# Following mutations in a nanobody against a DUF4280 protein

The starting design was a nanobody modelled against a DUF4280 domain-containing protein from Amycolatopsis.

Target sequence: MAFPVTGNGSVECDHHGAVSLPAVSDGRLVVAGGKAVLFAGVLTQPYAKCAAPSPPGVCVTTLPSPPDSGRAARLTVGGAPVLLDSLTATSLPSATPVKVAAGQSVLTAS

Starting nanobody: QVQLVESGGGLVQAEGSLRLSCLVSGDIPDIYILGWYRQAPGKQREFVARILYDGTTDYADSVRGRFTISKDNSKKTLYLQMGSLQPEDTAVYYCRLDQYRTYWGQGTQVTVSS

Modelled complex:
């Protein structure tokens, strides 16, 4: 069991960049005032304000390891799995750790 | 609307080779992840390999060194070159695309005889 990530949470790279969660949230599910964040949407979003040096360049992709880490099995919005704060991932191209905060502690899911 | 169609499966003897293809139809954004998963009878679907839009690849330990994932952007086709096949590689192989949503193909059967 883990906490669904909402727009009040964060997904951050090791260079102080952050995924724009509103861009990948769906308001059909709201938890503690925050819209649920979609798993697949986060994977393909750049990290805004990432200060990574070039090379290798600013972080633009989230790579879960294992590949479905943080993908909800039982909670979807419109058929799209939500992102859970259990995500273990690196941001690319730097291959550095991603930090996740759910932004709520009310609802758990798996 | 995106559709994924796998092909290239079949029956092959142990130590043999096969090449799987997955044709991607529809509009795909510039950032995505393509991959191969497989499911043997009575087992959970497991990760095999993935390739990112920029060409970065990743493999399950069980196939590393034997399988090669690649893509041809002009043909919108994902490939899996499978070498040194063993009976434990027998499974239905599925193509997967991650973008805003996850899309799955219908699968192609690979059977490796001893």

Residues are numbered sequentially along each chain, not by an antibody scheme. All structures and binding outcomes here were computed, and none was measured.

The nanobody's CDR1 rested on a target helix, with Ile31 against Thr44 and Ile33 against Leu43. CDR2 lay along a target strand: Arg50 and Leu52 covered Leu63, and Tyr53 hydrogen-bonded to Thr61. Arg50 also hydrogen-bonded to the Pro64 backbone and, with framework Phe47, touched Pro67. In CDR3, Arg96 formed a salt bridge with target Asp68 near the like-charged Arg71, Tyr100 leaned on Leu38, and Arg101 hydrogen-bonded to the Gly78 backbone.

## 1. L52Y + R101G

L52Y + R101G was a much poorer predicted binder than the starting design and could not be placed reliably. Tyrosine may have crowded target Leu63, while glycine had no side chain to reach Gly78.

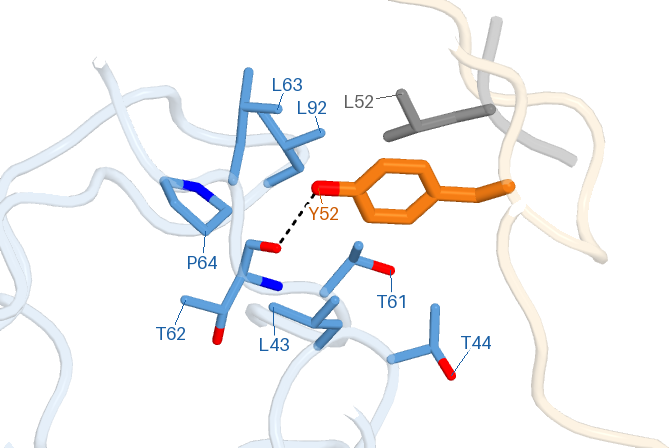
L52Y near target Thr61 and Leu63, with the old side chain gray, the new one orange and target residues blue. Each close-up shows one of several predicted models, with close polar atoms joined by dashes; only those that persist from model to model count as bonds in the text.

## 2. Y100P + R101K

The calculation disfavored Y100P + R101K. Both mutations altered CDR3 contacts, with target Leu38 and Gly78 respectively, but the mutant's pose was too uncertain to explain the decline.

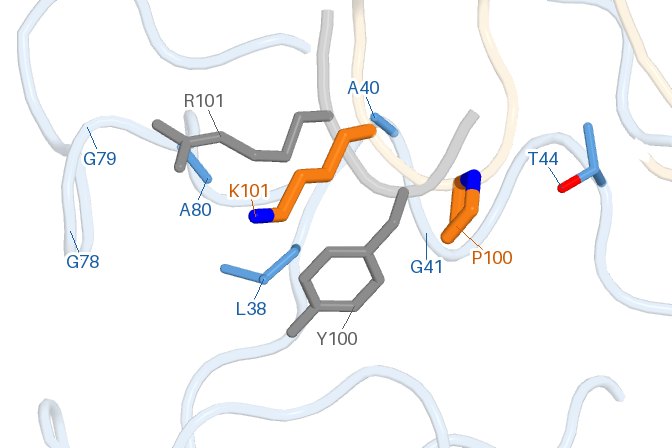
Y100P + R101K with target Leu38, Gly78 and Gly79.

## 3. D54S + R101K

D54S + R101K left predicted binding essentially unchanged. Position 54 made no lasting contact either way. Lys101 gave up the Gly78 hydrogen bond and only grazed target Ala40, perhaps offset by new contacts from Gln99 to target Thr44 and from Tyr100 to Val24 and Gly41. The starting design remained the running best.

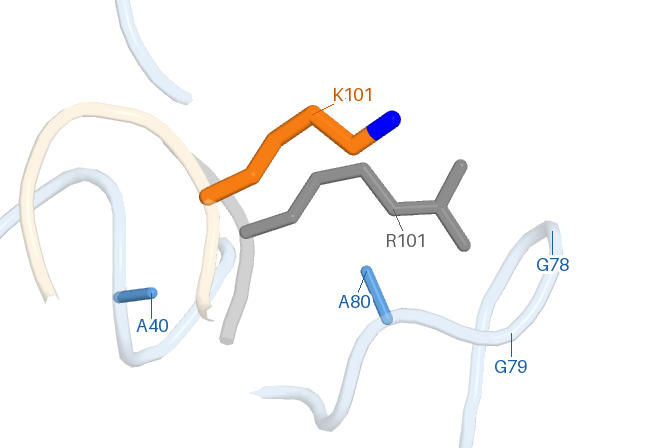
R101K with target Ala40 and Gly78.

## 4. R50I + D98I

R50I + D98I was strongly disfavored by the calculation, and no dependable pose emerged. Isoleucine may have been too short to span target Leu63, Pro64 and Pro67 as Arg50 had. Asp98 in CDR3 had only brushed target Ala40.

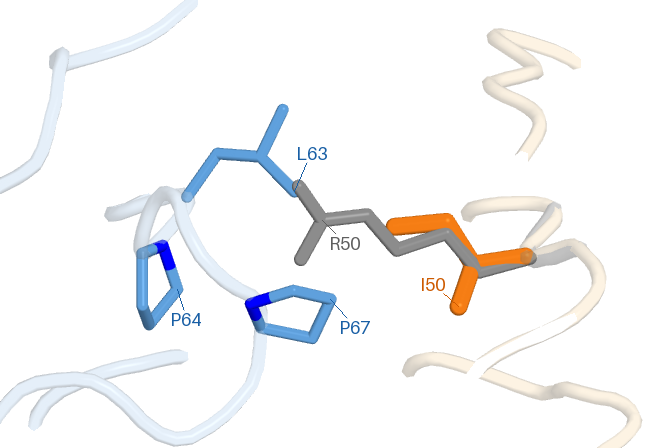
R50I laid onto the earlier pose, beside target Leu63, Pro64 and Pro67.

## 5. Y53F + D98T

Y53F + D98T gave a far poorer predicted binder, with uncertain placement. Phenylalanine lacked the hydroxyl that had bonded to target Thr61, and threonine removed a CDR3 charge. Either could have mattered.

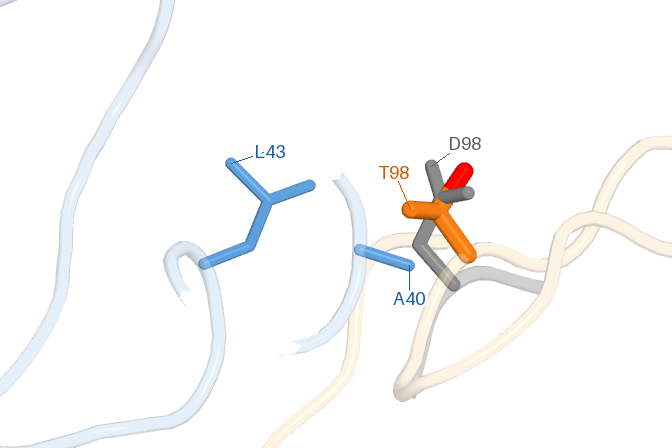
D98T near target Ala40 and Leu43.

## 6. R50T + Y100S

The calculation weighed heavily against R50T + Y100S. No reliable pose was found, but these small polar side chains probably offered too little surface to target Leu63, Pro67 and Leu38.

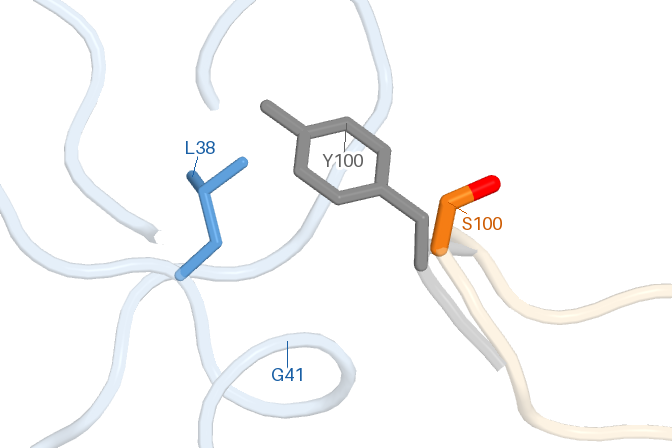
Y100S laid onto the earlier pose, beside target Leu38 and Gly41.

## 7. D98S + Q99E

D98S + Q99E was a much poorer predicted binder, lacking a credible pose. The original CDR3 residues had merely skimmed the target helix at Ala40 and Gly41, so their contacts did not explain the loss.

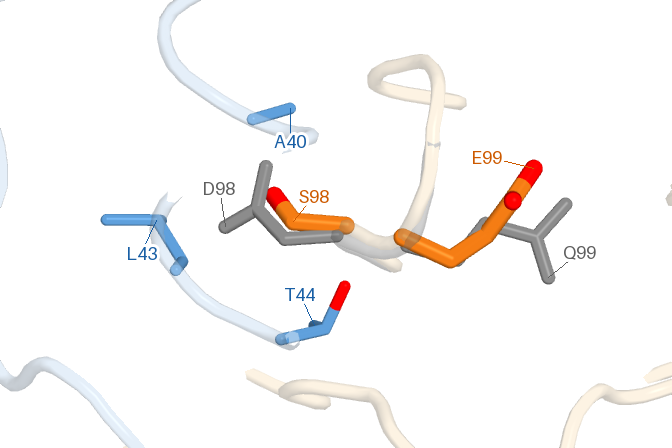
D98S + Q99E laid onto the earlier pose, near target Ala40, Leu43 and Thr44.

## 8. Y32K + I33A

Y32K + I33A was strongly favored by the calculation and became the running best. In CDR1, Tyr32 had hardly reached target Thr44, whereas Lys32 settled against Ala40. Ala33 kept only a trace of isoleucine's contact with Leu43.

The pose shifted: Ile31 and Leu52 lost their packing, while Asp54 gained a hydrogen bond to target Thr61 and Asp58 met Leu63. Less bulk against the helix may have let the nanobody seat differently, though neither mutation was tested alone.

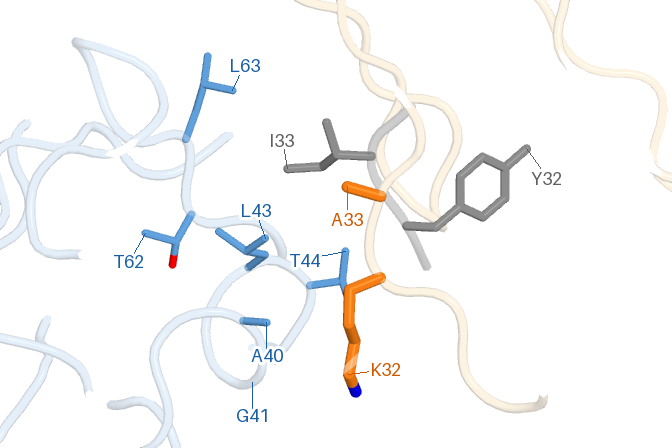
Y32K + I33A beside target Ala40, Leu43 and Thr44.

## 9. D54S + R101K

On this background, D54S + R101K was a better predicted binder and was carried forward. Ser54 only grazed target Thr61, where aspartate had hydrogen-bonded, and Lys101 lay against Gly79 as arginine now had. These contacts did not account for the gain. The same pair had been neutral earlier, showing how much background can matter.

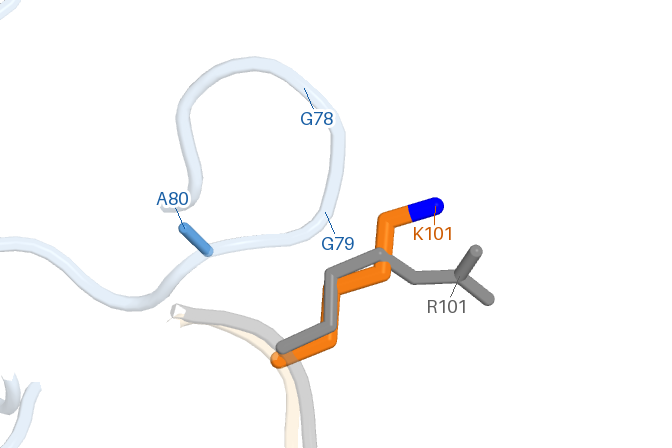
R101K beside target Gly78, Gly79 and Ala80.

## 10. R50K + T56S

R50K + T56S was sharply disfavored by the calculation and had no trustworthy pose. Both changes were conservative, yet lysine lacked arginine's broad, flat end for covering target Leu63 and Pro67, and serine lacked a methyl group that may have helped Thr56 pack on Leu92.

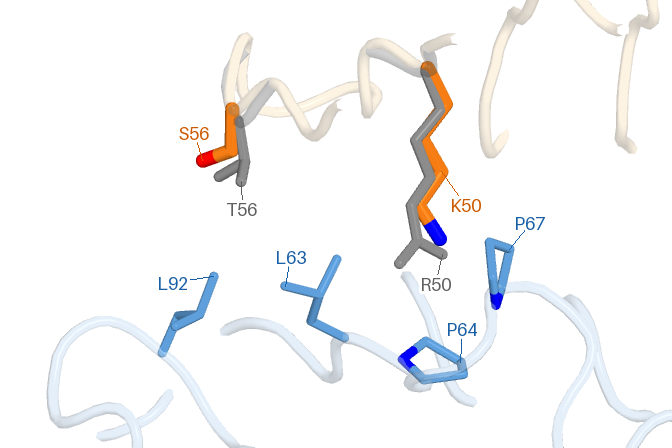
R50K + T56S laid onto the earlier pose, with target Leu63, Pro67 and Leu92.

## 11. R50W + Y100P

The calculation favored R50W + Y100P, making it the running best. Trp50 gave up the backbone hydrogen bond but spread over target Phe39, Leu43, Pro64 and Pro67, a nonpolar patch that plausibly suited its large ring. Pro100 kept Leu38 and exchanged Ala40 and Gly41 for Ala80.

Elsewhere, framework Tyr37 hydrogen-bonded to target Asp68, Arg96 packed against Arg71, and Asp98 formed a salt bridge with Arg71. The credit belonged to the pair, and Y100P had earlier been part of a disfavored mutant.

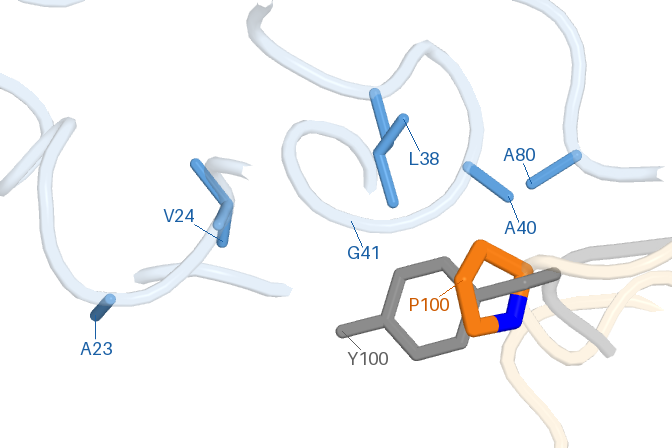
Y100P among target Leu38, Ala40, Gly41 and Ala80.

## 12. L52S + R96L

L52S + R96L was a far poorer predicted binder than the running best, with no settled pose. Leu52 had touched the target only lightly, so the likelier cost was losing Arg96's salt bridge to target Asp68.

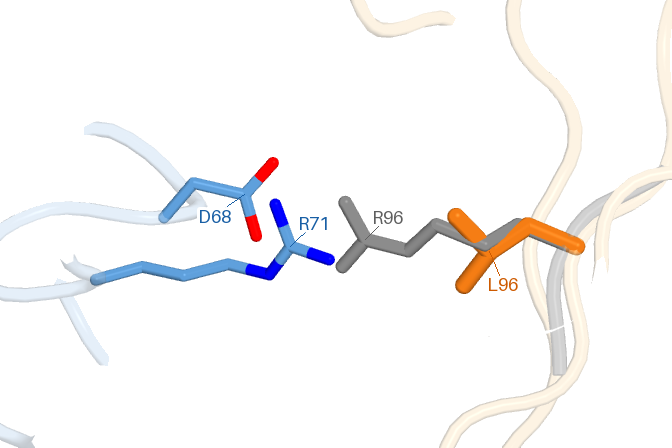
R96L laid onto the earlier pose, facing target Asp68 and Arg71.

## 13. R96H + K101L

R96H + K101L was also strongly disfavored, its placement unresolved. Histidine, shorter and mostly uncharged, was unlikely to keep the bridge to target Asp68. Replacing Lys101 beside Gly79 may have added to the loss.

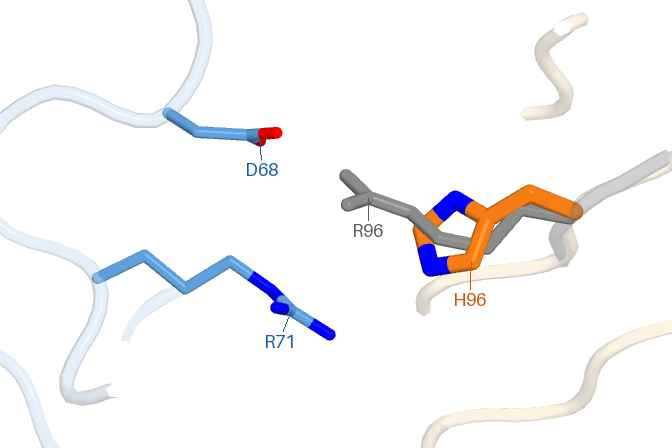
R96H laid onto the earlier pose, facing target Asp68 and Arg71.

## 14. D58Y + P100S

D58Y + P100S produced a much poorer predicted binder that could not be positioned reliably. Serine probably covered target Leu38 and Ala80 less well than proline, and tyrosine added bulk where Asp58 had just brushed Leu63 and Pro67.

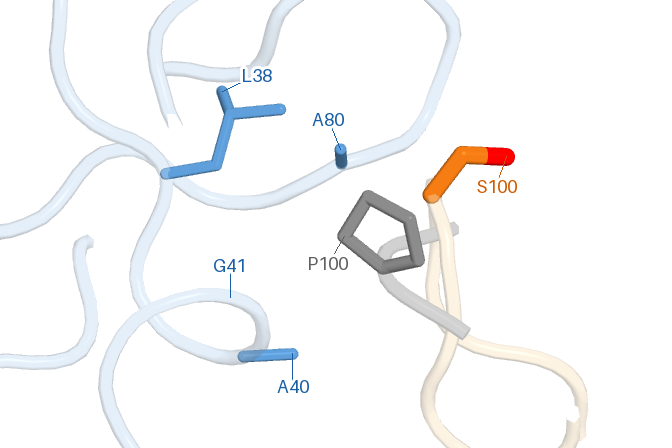
P100S laid onto the earlier pose, near target Leu38 and Ala80.

## 15. R96Y + K101R

The calculation strongly disfavored R96Y + K101R and found no convincing pose. Arginine at 101 had been tolerated before, which pointed to position 96, where tyrosine offered target Asp68 no positive charge.

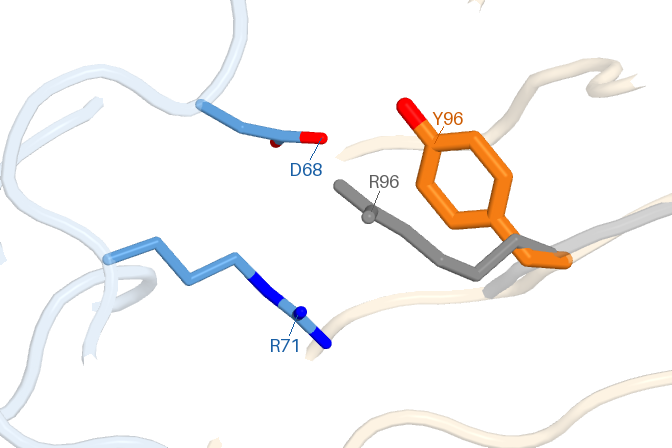
R96Y laid onto the earlier pose, facing target Asp68 and Arg71.

## 16. S54N + D58V

S54N + D58V was a far poorer predicted binder. In the running best, Ser54 had come to hydrogen-bond with target Thr61, whereas Asn54 held no steady contact. Val58 reached target Leu92, but the pose shifted. Lys32 left Ala40, Phe47 moved from Pro67 to Leu63, and Tyr37 traded its Asp68 hydrogen bond for contact with Pro67. The new packing, including Trp50 on Leu63, apparently did not repay those losses.

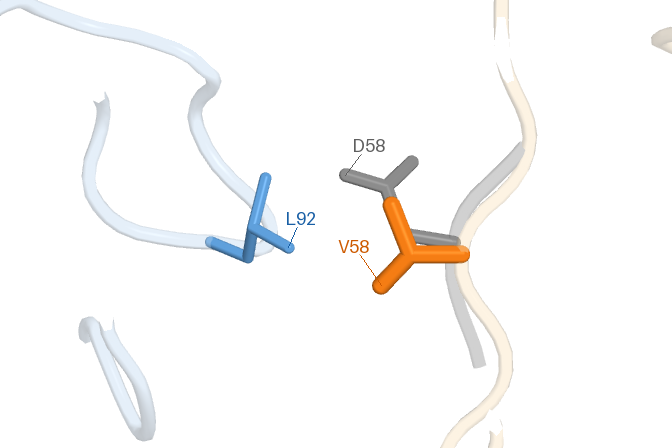
D58V near target Leu92, with the old binder laid onto the new pose.

## 17. Y53A + S54R

Y53A + S54R was favored by the calculation and replaced the running best. Ala53 largely surrendered tyrosine's packing on target Thr44. Arg54 exchanged the Thr61 hydrogen bond for bonds to the backbones of Thr44 and Val60, and also lay against Val60. The smaller neighbor may have made room for arginine to link helix and strand.

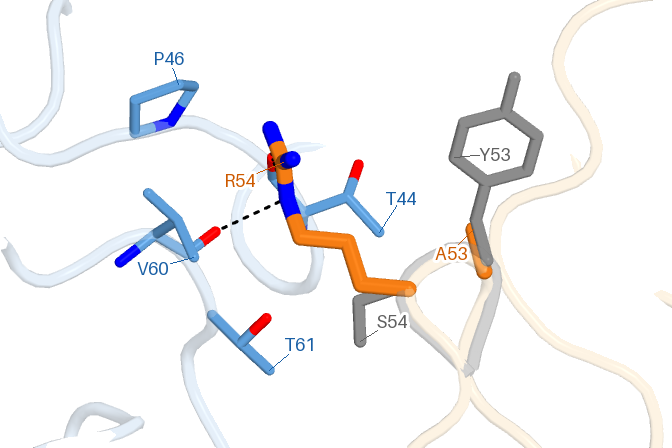
Y53A + S54R with target Thr44, Val60 and Thr61.

## What this target wants from a binder

The best design overall carried Y32K + I33A + R50W + Y53A + D54R + Y100P + R101K. It was a far better predicted binder than the start, with a confidently modelled interface.

Final nanobody: QVQLVESGGGLVQAEGSLRLSCLVSGDIPDIKALGWYRQAPGKQREFVAWILARGTTDYADSVRGRFTISKDNSKKTLYLQMGSLQPEDTAVYYCRLDQPKTYWGQGTQVTVSS

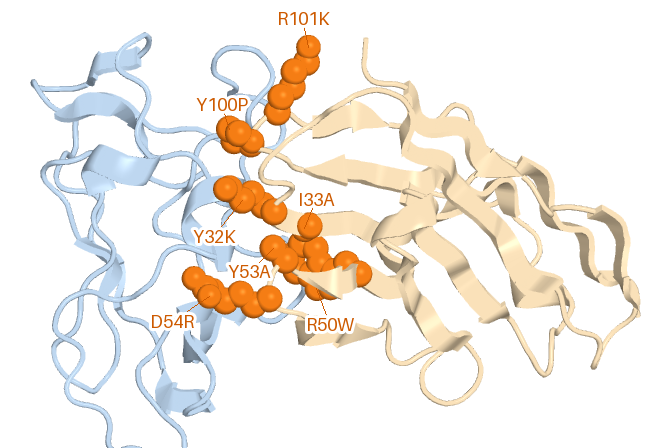
The final complex, with the target pale blue, the nanobody pale orange and side chains that differ from the start as orange spheres.

The predictions favored a broad side chain at nanobody position 50, with tryptophan covering target Phe39, Leu43, Pro64 and Pro67. Around it, Phe47 met Pro67 and Thr56 met Leu63 and Leu92. Near the target helix, they favored long side chains beside small ones: Lys32 with Ala33, and the hydrogen-bond donor Arg54 with Ala53.

They also favored complementary charges, with nanobody Arg96, helped by Tyr37, facing target Asp68, and Asp98 facing Arg71. Further along CDR3, nonpolar Pro100 covered target Leu38 and Ala80, Lys101 rested on Gly79, and Thr102 hydrogen-bonded to Arg71 and the Gly79 backbone.

The calculation argued against replacing Arg96 or Asp98, putting a short or slender side chain at 50, using serine at 100, or making position 58 hydrophobic. Because every mutation came with a partner, these single-position preferences remained inferences.